# Mutations in a minibinder against a Hypericibacter EthD domain-containing protein

The binder covers a mostly helical surface of the target, an EthD domain-containing protein from Hypericibacter, where aromatic and aliphatic side chains lie among charged ones. All structures and effects on binding described here are computed, not measured.

Target sequence: MLKLVVVCHRREGWSRERFRRYFREVHGPLATAIPHVTRYVQNFVEPDEIEGDPPWDAVIEFWFADRAAYDAAWASPEGRRAAGDNPNCMDMARTSWGLVDEVVVRG

Starting design, 93 residues: SQEELAKEFFEELYESNFVKSGKKPVPPEKVKKFLEDWLKKNKDKIDEEFKELLNQIIKMLEFLEEDITPEQVKNIFKTMFGDSKIFDEIFNQ

This is the structural model for those sequences.
Amino acid sequence: MLKLVVVCHRREGWSRERFRRYFREVHGPLATAIPHVTRYVQNFVEPDEIEGDPPWDAVIEFWFADRAAYDAAWASPEGRRAAGDNPNCMDMARTSWGLVDEVVVRG
Amino acid sequence: SQEELAKEFFEELYESNFVKSGKKPVPPEKVKKFLEDWLKKNKDKIDEEFKELLNQIIKMLEFLEEDITPEQVKNIFKTMFGDSKIFDEIFNQ
């Protein structure tokens, strides 16, 4: 099993509210069309008066069965469309991603 | 053919002020109107796949409030048509 994490920064000039609506309502459907993705989760910042907000605007999680599924997903037309939408809603210079080894300590 | 229809569409888009370098940003509503007019004109010729791609672009435009630059317009179309050989031939020469 492979997991991809994307740490998203919203497009310059956008509020978090506008970013959240676009990401959920426009980008989300593009992402759910990607083949070979077994789970897709959007995590948006929840305001925290005590600790303050993080410097990022969302954390996105994708799950894949294995490396072959991961490669096939991003090679697909749907995968390229979803990734291609990133500059429409994200600050690409600040947004980053990486594969992670998900360890469930308590489930 | 759908290939010939797509070429006509991209040529009309390319010749518009919406995607030409150096042109002023335009309201997203003007680009949306162009798409809606083209869809209406070609409703009997266009297949469901191409129609769905154009409708997705209309949805993207509906979420934009600021005027958009030619580069931003191109990227919106590239999002849906980046795999199209015809798009590449016209826009990435």

Each candidate is built on the best design so far and compared with it. Mutated positions always belong to the binder.

## 1. p.Glu66Ser + p.Thr79Leu

Loop residue Glu66 forms a salt bridge with target Arg18, while Thr79, in helix 4, rests against target Gly84 and Asp85 and hydrogen-bonds to Gly84 and Asn88. The modelled interface holds level, and neither mutation is kept. The polar bonds disappear, but Leu79 lies against target Arg81, Gly84 and Asp85, perhaps compensating.

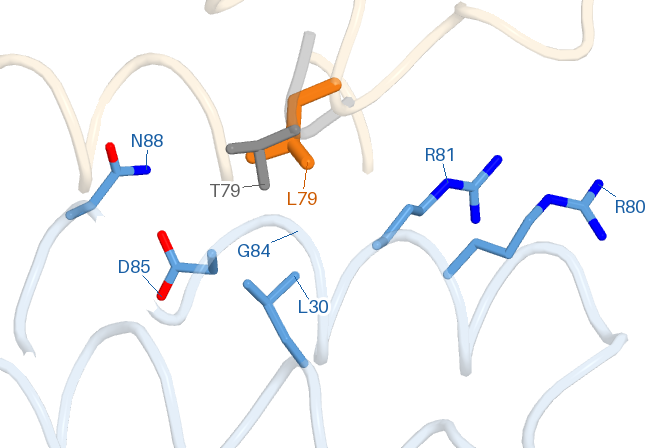
p.Thr79Leu near target Arg81, Gly84, Asp85 and Asn88, with the old side chain gray, the new one orange and target residues blue. These views use one predicted model apiece and draw its polar contacts as dashes; only those that persist from model to model count as bonds in the text.

## 2. p.Glu66Arg + p.Gln72Met

Glu66 pairs with target Arg18, and Gln72, in helix 4, grazes target Arg11. The combination is expected to hurt and is dropped. No reliable pose emerges. Repulsion between Arg66 and target Arg18 is plausible, although Met72 may contribute.

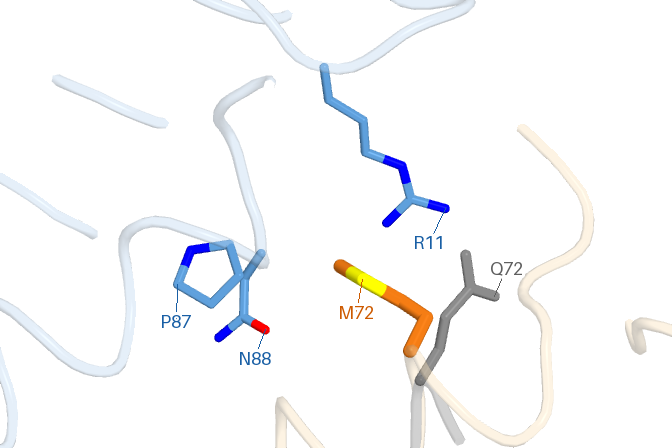
p.Gln72Met near target Arg11, Pro87 and Asn88.

## 3. p.Leu64Gln

Loop residue Leu64 brushes target Arg11, Trp14 and Arg18. Predicted binding hardly moves, so leucine stays. Glutamine still skims both arginines, suggesting a peripheral position.

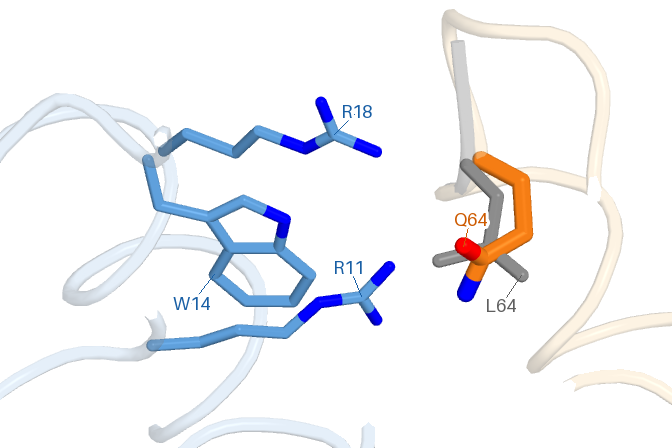
p.Leu64Gln with target Arg11, Trp14 and Arg18.

## 4. p.Met60Leu + p.Gln72Glu

Met60, in helix 3, lightly touches target Tyr22, Val26 and Asp85, as Gln72 does target Arg11. The modelled interface deteriorates sharply, and both mutations are discarded. Without a dependable pose, the effects of leucine's branching and the added charge cannot be separated.

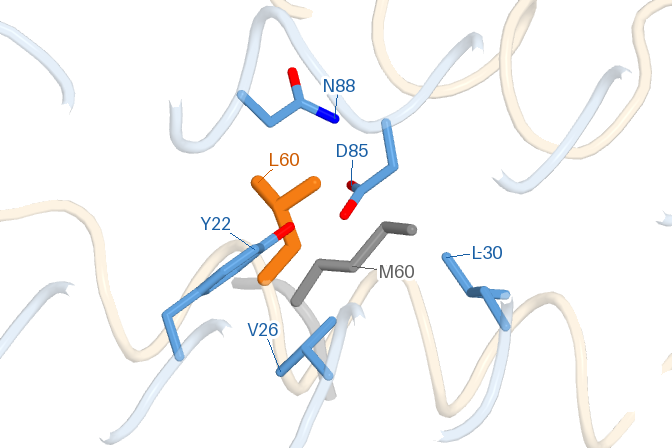
p.Met60Leu near target Tyr22, Val26 and Asp85.

## 5. p.Met80Arg

Met80, in helix 4, leans on target Leu30, and its backbone hydrogen-bonds to target Arg81. This mutation is expected to hurt badly and is rejected. The binder cannot be placed with confidence, probably because a positive charge suits neither the hydrophobic leucine nor the neighbouring arginine.

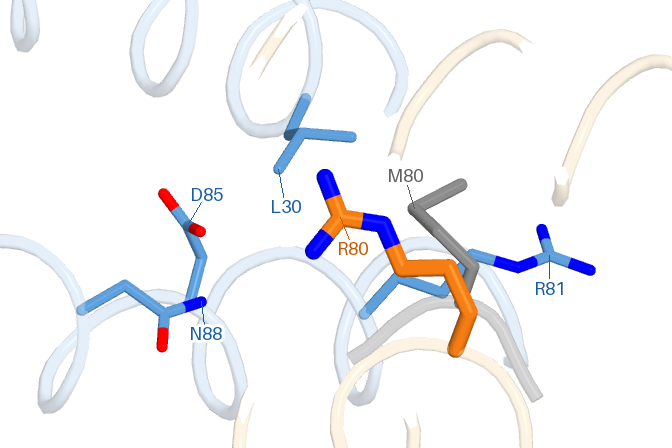
p.Met80Arg near target Leu30 and Arg81.

## 6. p.Leu53Phe + p.Asn75Tyr

Leu53, in helix 3, only just reaches target Arg81, and Asn75, in helix 4, target Asn88. The modelled interface improves, and both mutations are carried forward.

Phe53 settles against target Arg81. Tyr75 covers target Gly84, Pro87 and Asn88 and hydrogen-bonds to the Gly84 backbone, which Thr79 releases. Binder Gln56 gains a bond to the target Val26 backbone, while Met80 loses its bond to target Arg81. The larger rings probably fill vacant space, though neither can be credited alone.

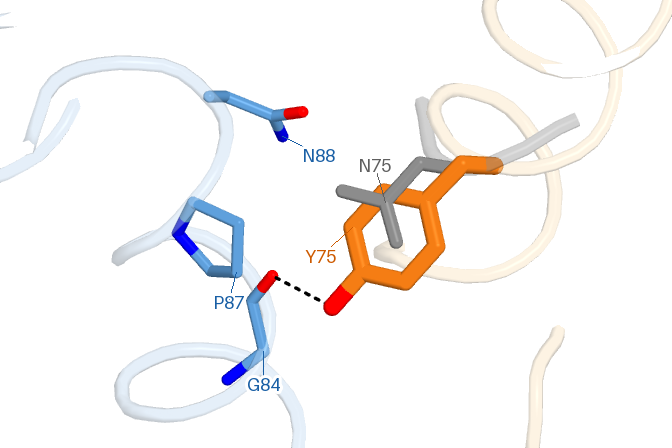
p.Asn75Tyr with target Gly84, Pro87 and Asn88.

## 7. p.Met60Ile + p.Lys74Val

Met60 now rests on target Tyr22, whereas Lys74, in helix 4, has no lasting partner on the target. The pair is expected to help and joins the best design so far. Ile60 keeps the tyrosine contact, Val74 stays clear, and binder Lys59 loses its hydrogen bond to the target Glu25 backbone. These contacts do not explain the gain.

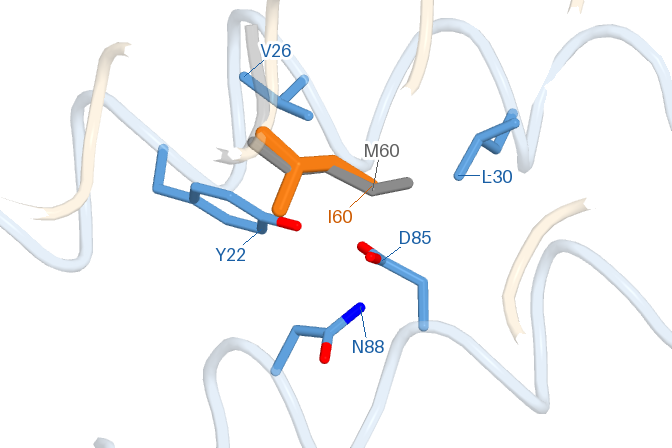
p.Met60Ile near target Tyr22, Val26 and Asn88.

## 8. p.Gln56Asn

Gln56, in helix 3, lies against target Leu30 and hydrogen-bonds to the target Val26 backbone. The modelled interface deteriorates markedly, so glutamine remains. Asn56 loses the bond and merely grazes Leu30, while binder Phe53 and Thr79 lose contacts too. A shorter polar side chain apparently offers this hydrophobic patch too little.

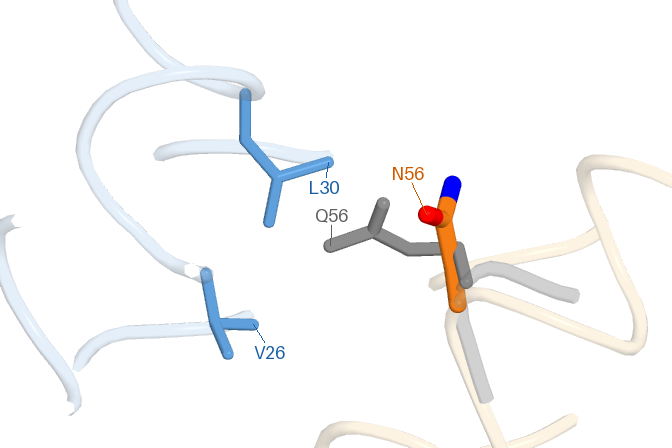
p.Gln56Asn with target Val26 and Leu30.

## 9. p.Gln56Leu + p.Phe63Glu

Gln56 engages target Val26 and Leu30, and Phe63, in helix 3, sits against target Arg21, Tyr22 and Val26. A large loss of binding is predicted, and the candidate is set aside. It has no trustworthy pose. Exchanging a well-packed ring for a carboxylate is the likelier cause, but Leu56 is not tested alone.

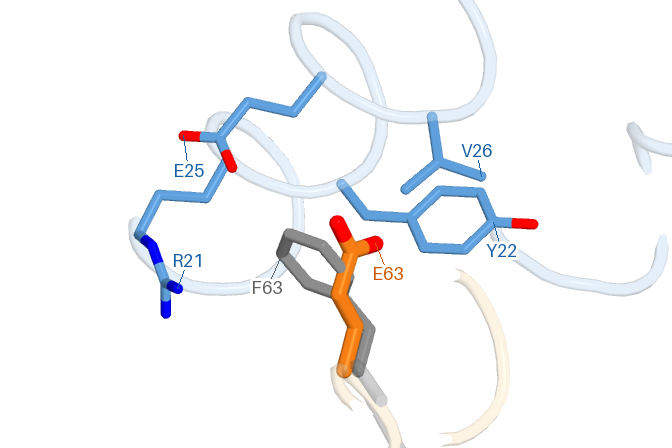
p.Phe63Glu laid onto the earlier design's pose, with target Arg21, Tyr22, Glu25 and Val26.

## 10. p.Leu64Gln

In the current background, Leu64 skims target Arg11 and Trp14. The modelled interface is essentially unchanged, and the mutation is not adopted. Gln64 hydrogen-bonds to target Arg11, but Ile60 leaves target Tyr22 and Thr79 loses its bond to target Asn88, possibly cancelling any benefit.

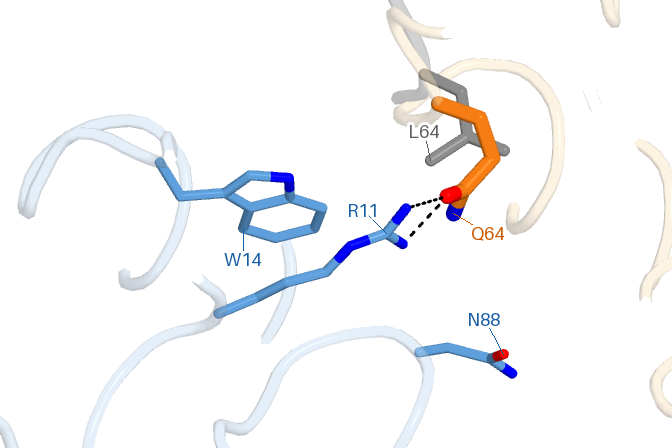
p.Leu64Gln near target Arg11 and Trp14.

## 11. p.Lys59Tyr + p.Ile60Val

These helix 3 neighbours contact target Val26 and Tyr22, respectively. Changing them together is expected to hurt severely, and both are left as they were. No convincing pose is found. Tyrosine may crowd the interface, or valine may leave a gap.

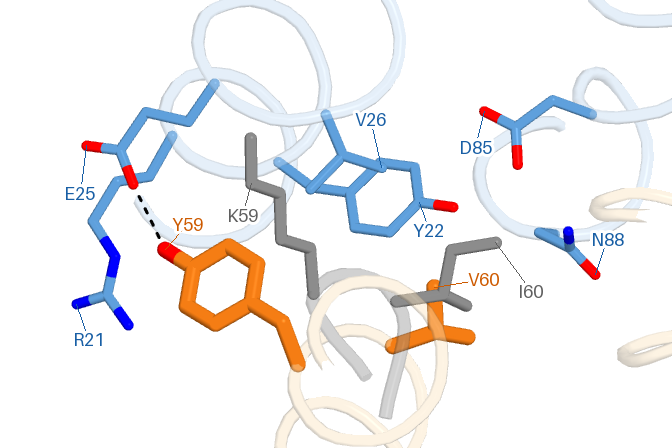
p.Lys59Tyr + p.Ile60Val near target Tyr22, Glu25 and Val26.

## 12. p.Gln56Ile

Gln56 still bonds to the target Val26 backbone and rests on target Leu30. The modelled interface improves greatly, making this the best design so far. Ile56 gives up the bond and touches both residues only lightly, so contacts alone cannot explain the gain. A nonpolar side chain may be cheaper to bury here than an amide, consistent with the asparagine result.

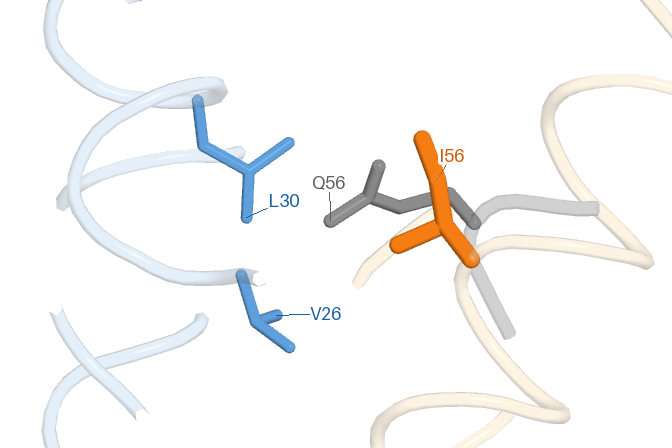
p.Gln56Ile with target Val26 and Leu30.

## 13. p.Tyr14Phe + p.Val26Ala

Neither binder Tyr14, in helix 1, nor binder Val26, in a loop, makes persistent contact with the target. The modelled interface deteriorates steeply, and the pair is abandoned. The replacements also stay clear, yet Tyr75 and Thr79 lose their hydrogen bonds to target Gly84 and Asn88. Altered packing within the binder may shift helix 4.

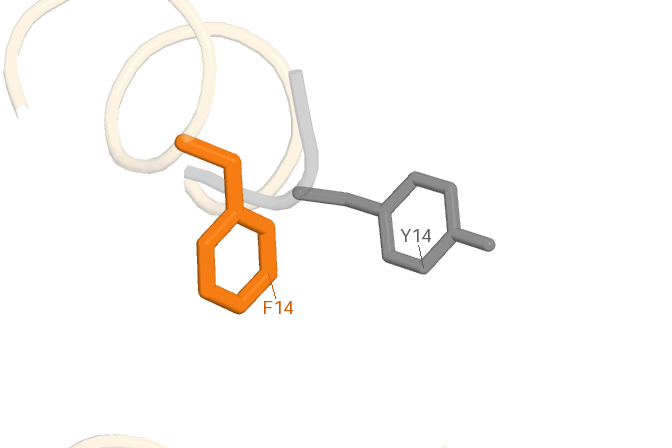
p.Tyr14Phe, with the old binder laid onto the new pose and no target residue close enough to draw.

## 14. p.Ile76Tyr + p.Met80Asp

In helix 4, Ile76 brushes target Asn88, and Met80 lies against target Leu30 and Arg81. The mutations are expected to hurt considerably and are not retained. The pose becomes uncertain. As with arginine at position 80, a charge beside target Leu30 is suspect, although the bulk of Tyr76 could also matter.

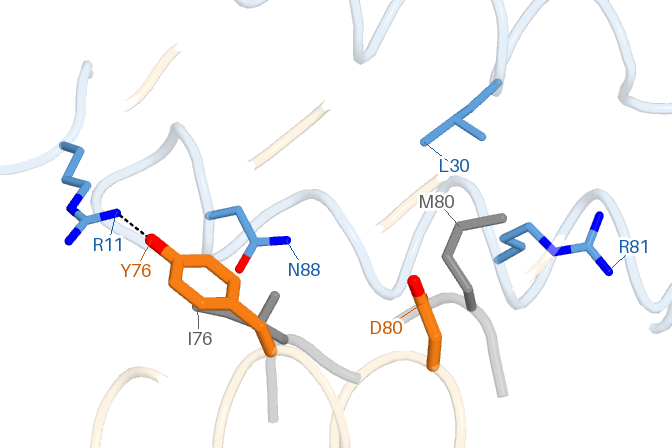
p.Ile76Tyr + p.Met80Asp near target Leu30, Arg81 and Asn88.

## 15. p.Ile76Leu + p.Thr79Gln

Ile76 grazes target Asn88, while Thr79 hydrogen-bonds to it and rests on target Asp85. Predicted binding stays about the same, and neither mutation goes forward. Leu76 remains marginal, whereas Gln79 bonds to target Asp85, Asn88 and the Arg81 backbone. The cost of shedding water, or Tyr75's lost contact with target Pro87, may offset these bonds.

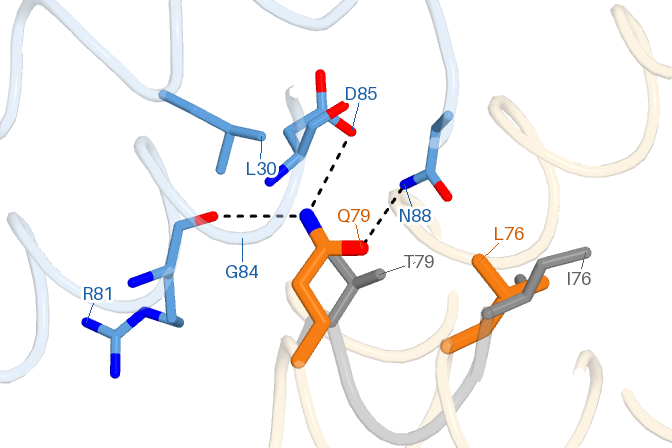
p.Ile76Leu + p.Thr79Gln near target Arg81, Gly84, Asp85 and Asn88.

## 16. p.Lys59Glu + p.Ile76Leu

Lys59 now just touches target Glu25 and Val26, and Ile76 skims target Asn88. The modelled interface deteriorates substantially, so the pair is rejected. Glu59 still grazes Val26, but both it and Phe63 lose contact with target Glu25. Since Leu76 is tolerated alongside Gln79, repulsion between the glutamates is the likelier explanation.

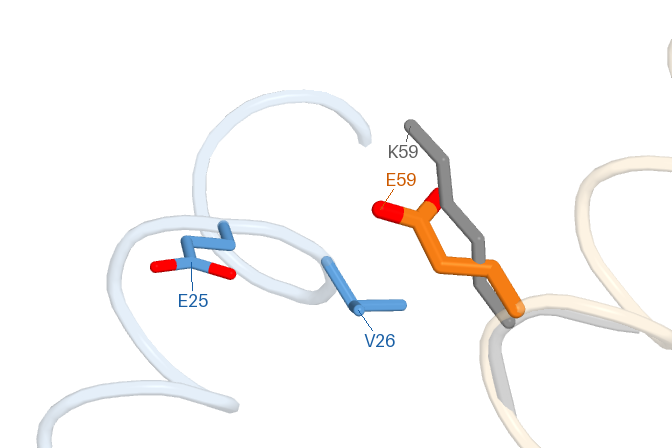
p.Lys59Glu with target Glu25 and Val26.

## 17. p.Phe63Val

Phe63 nestles among target Trp14, Arg21, Tyr22, Glu25 and Val26, and its backbone hydrogen-bonds to target Arg18. The mutation is expected to hurt, and phenylalanine stays. Val63 reaches only target Arg18 and Tyr22, suggesting that this site needs size as well as hydrophobicity.

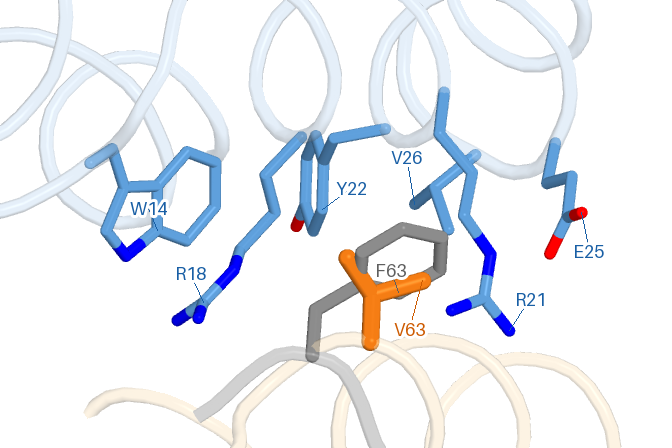
p.Phe63Val with target Trp14, Arg18, Arg21, Tyr22, Glu25 and Val26.

## What the predictions favor

The best design overall is candidate 12, carrying p.Leu53Phe + p.Gln56Ile + p.Met60Ile + p.Lys74Val + p.Asn75Tyr. Its interface is confidently modelled, and its predicted binding is far better than the starting design's.

Final sequence: SQEELAKEFFEELYESNFVKSGKKPVPPEKVKKFLEDWLKKNKDKIDEEFKEFLNIIIKILEFLEEDITPEQVVYIFKTMFGDSKIFDEIFNQ

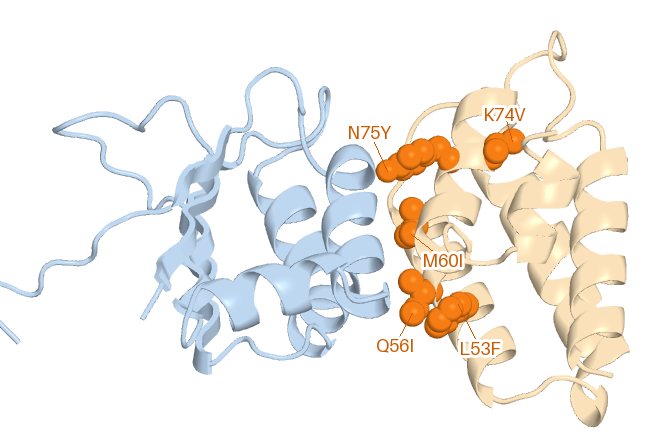
The final complex, with the target pale blue, the binder pale orange and side chains that differ from the start as orange spheres.

The predictions favor a hydrophobic centre: a large ring at binder position 63 against target Trp14, Tyr22 and Val26, isoleucine at 56 near target Val26 and Leu30, isoleucine at 60 against target Tyr22, and methionine at 80 against target Leu30. Aromatics at 53 and 75, favored as a pair, cover target Arg81 and Gly84–Pro87. Binder Glu65 and Asp83 form salt bridges with target Arg18 and Arg80, though neither is varied.

Positions 64 and 79 appear tolerant, and extra hydrogen bonds there bring no clear predicted gain. The predictions argue against asparagine at 56, a small side chain at 63 and a positive charge at 80. Less certainly, because the mutations come in pairs, they discourage acids at 59, 63 and 80, arginine at 66, and disturbing binder Tyr14 and Val26 away from the interface.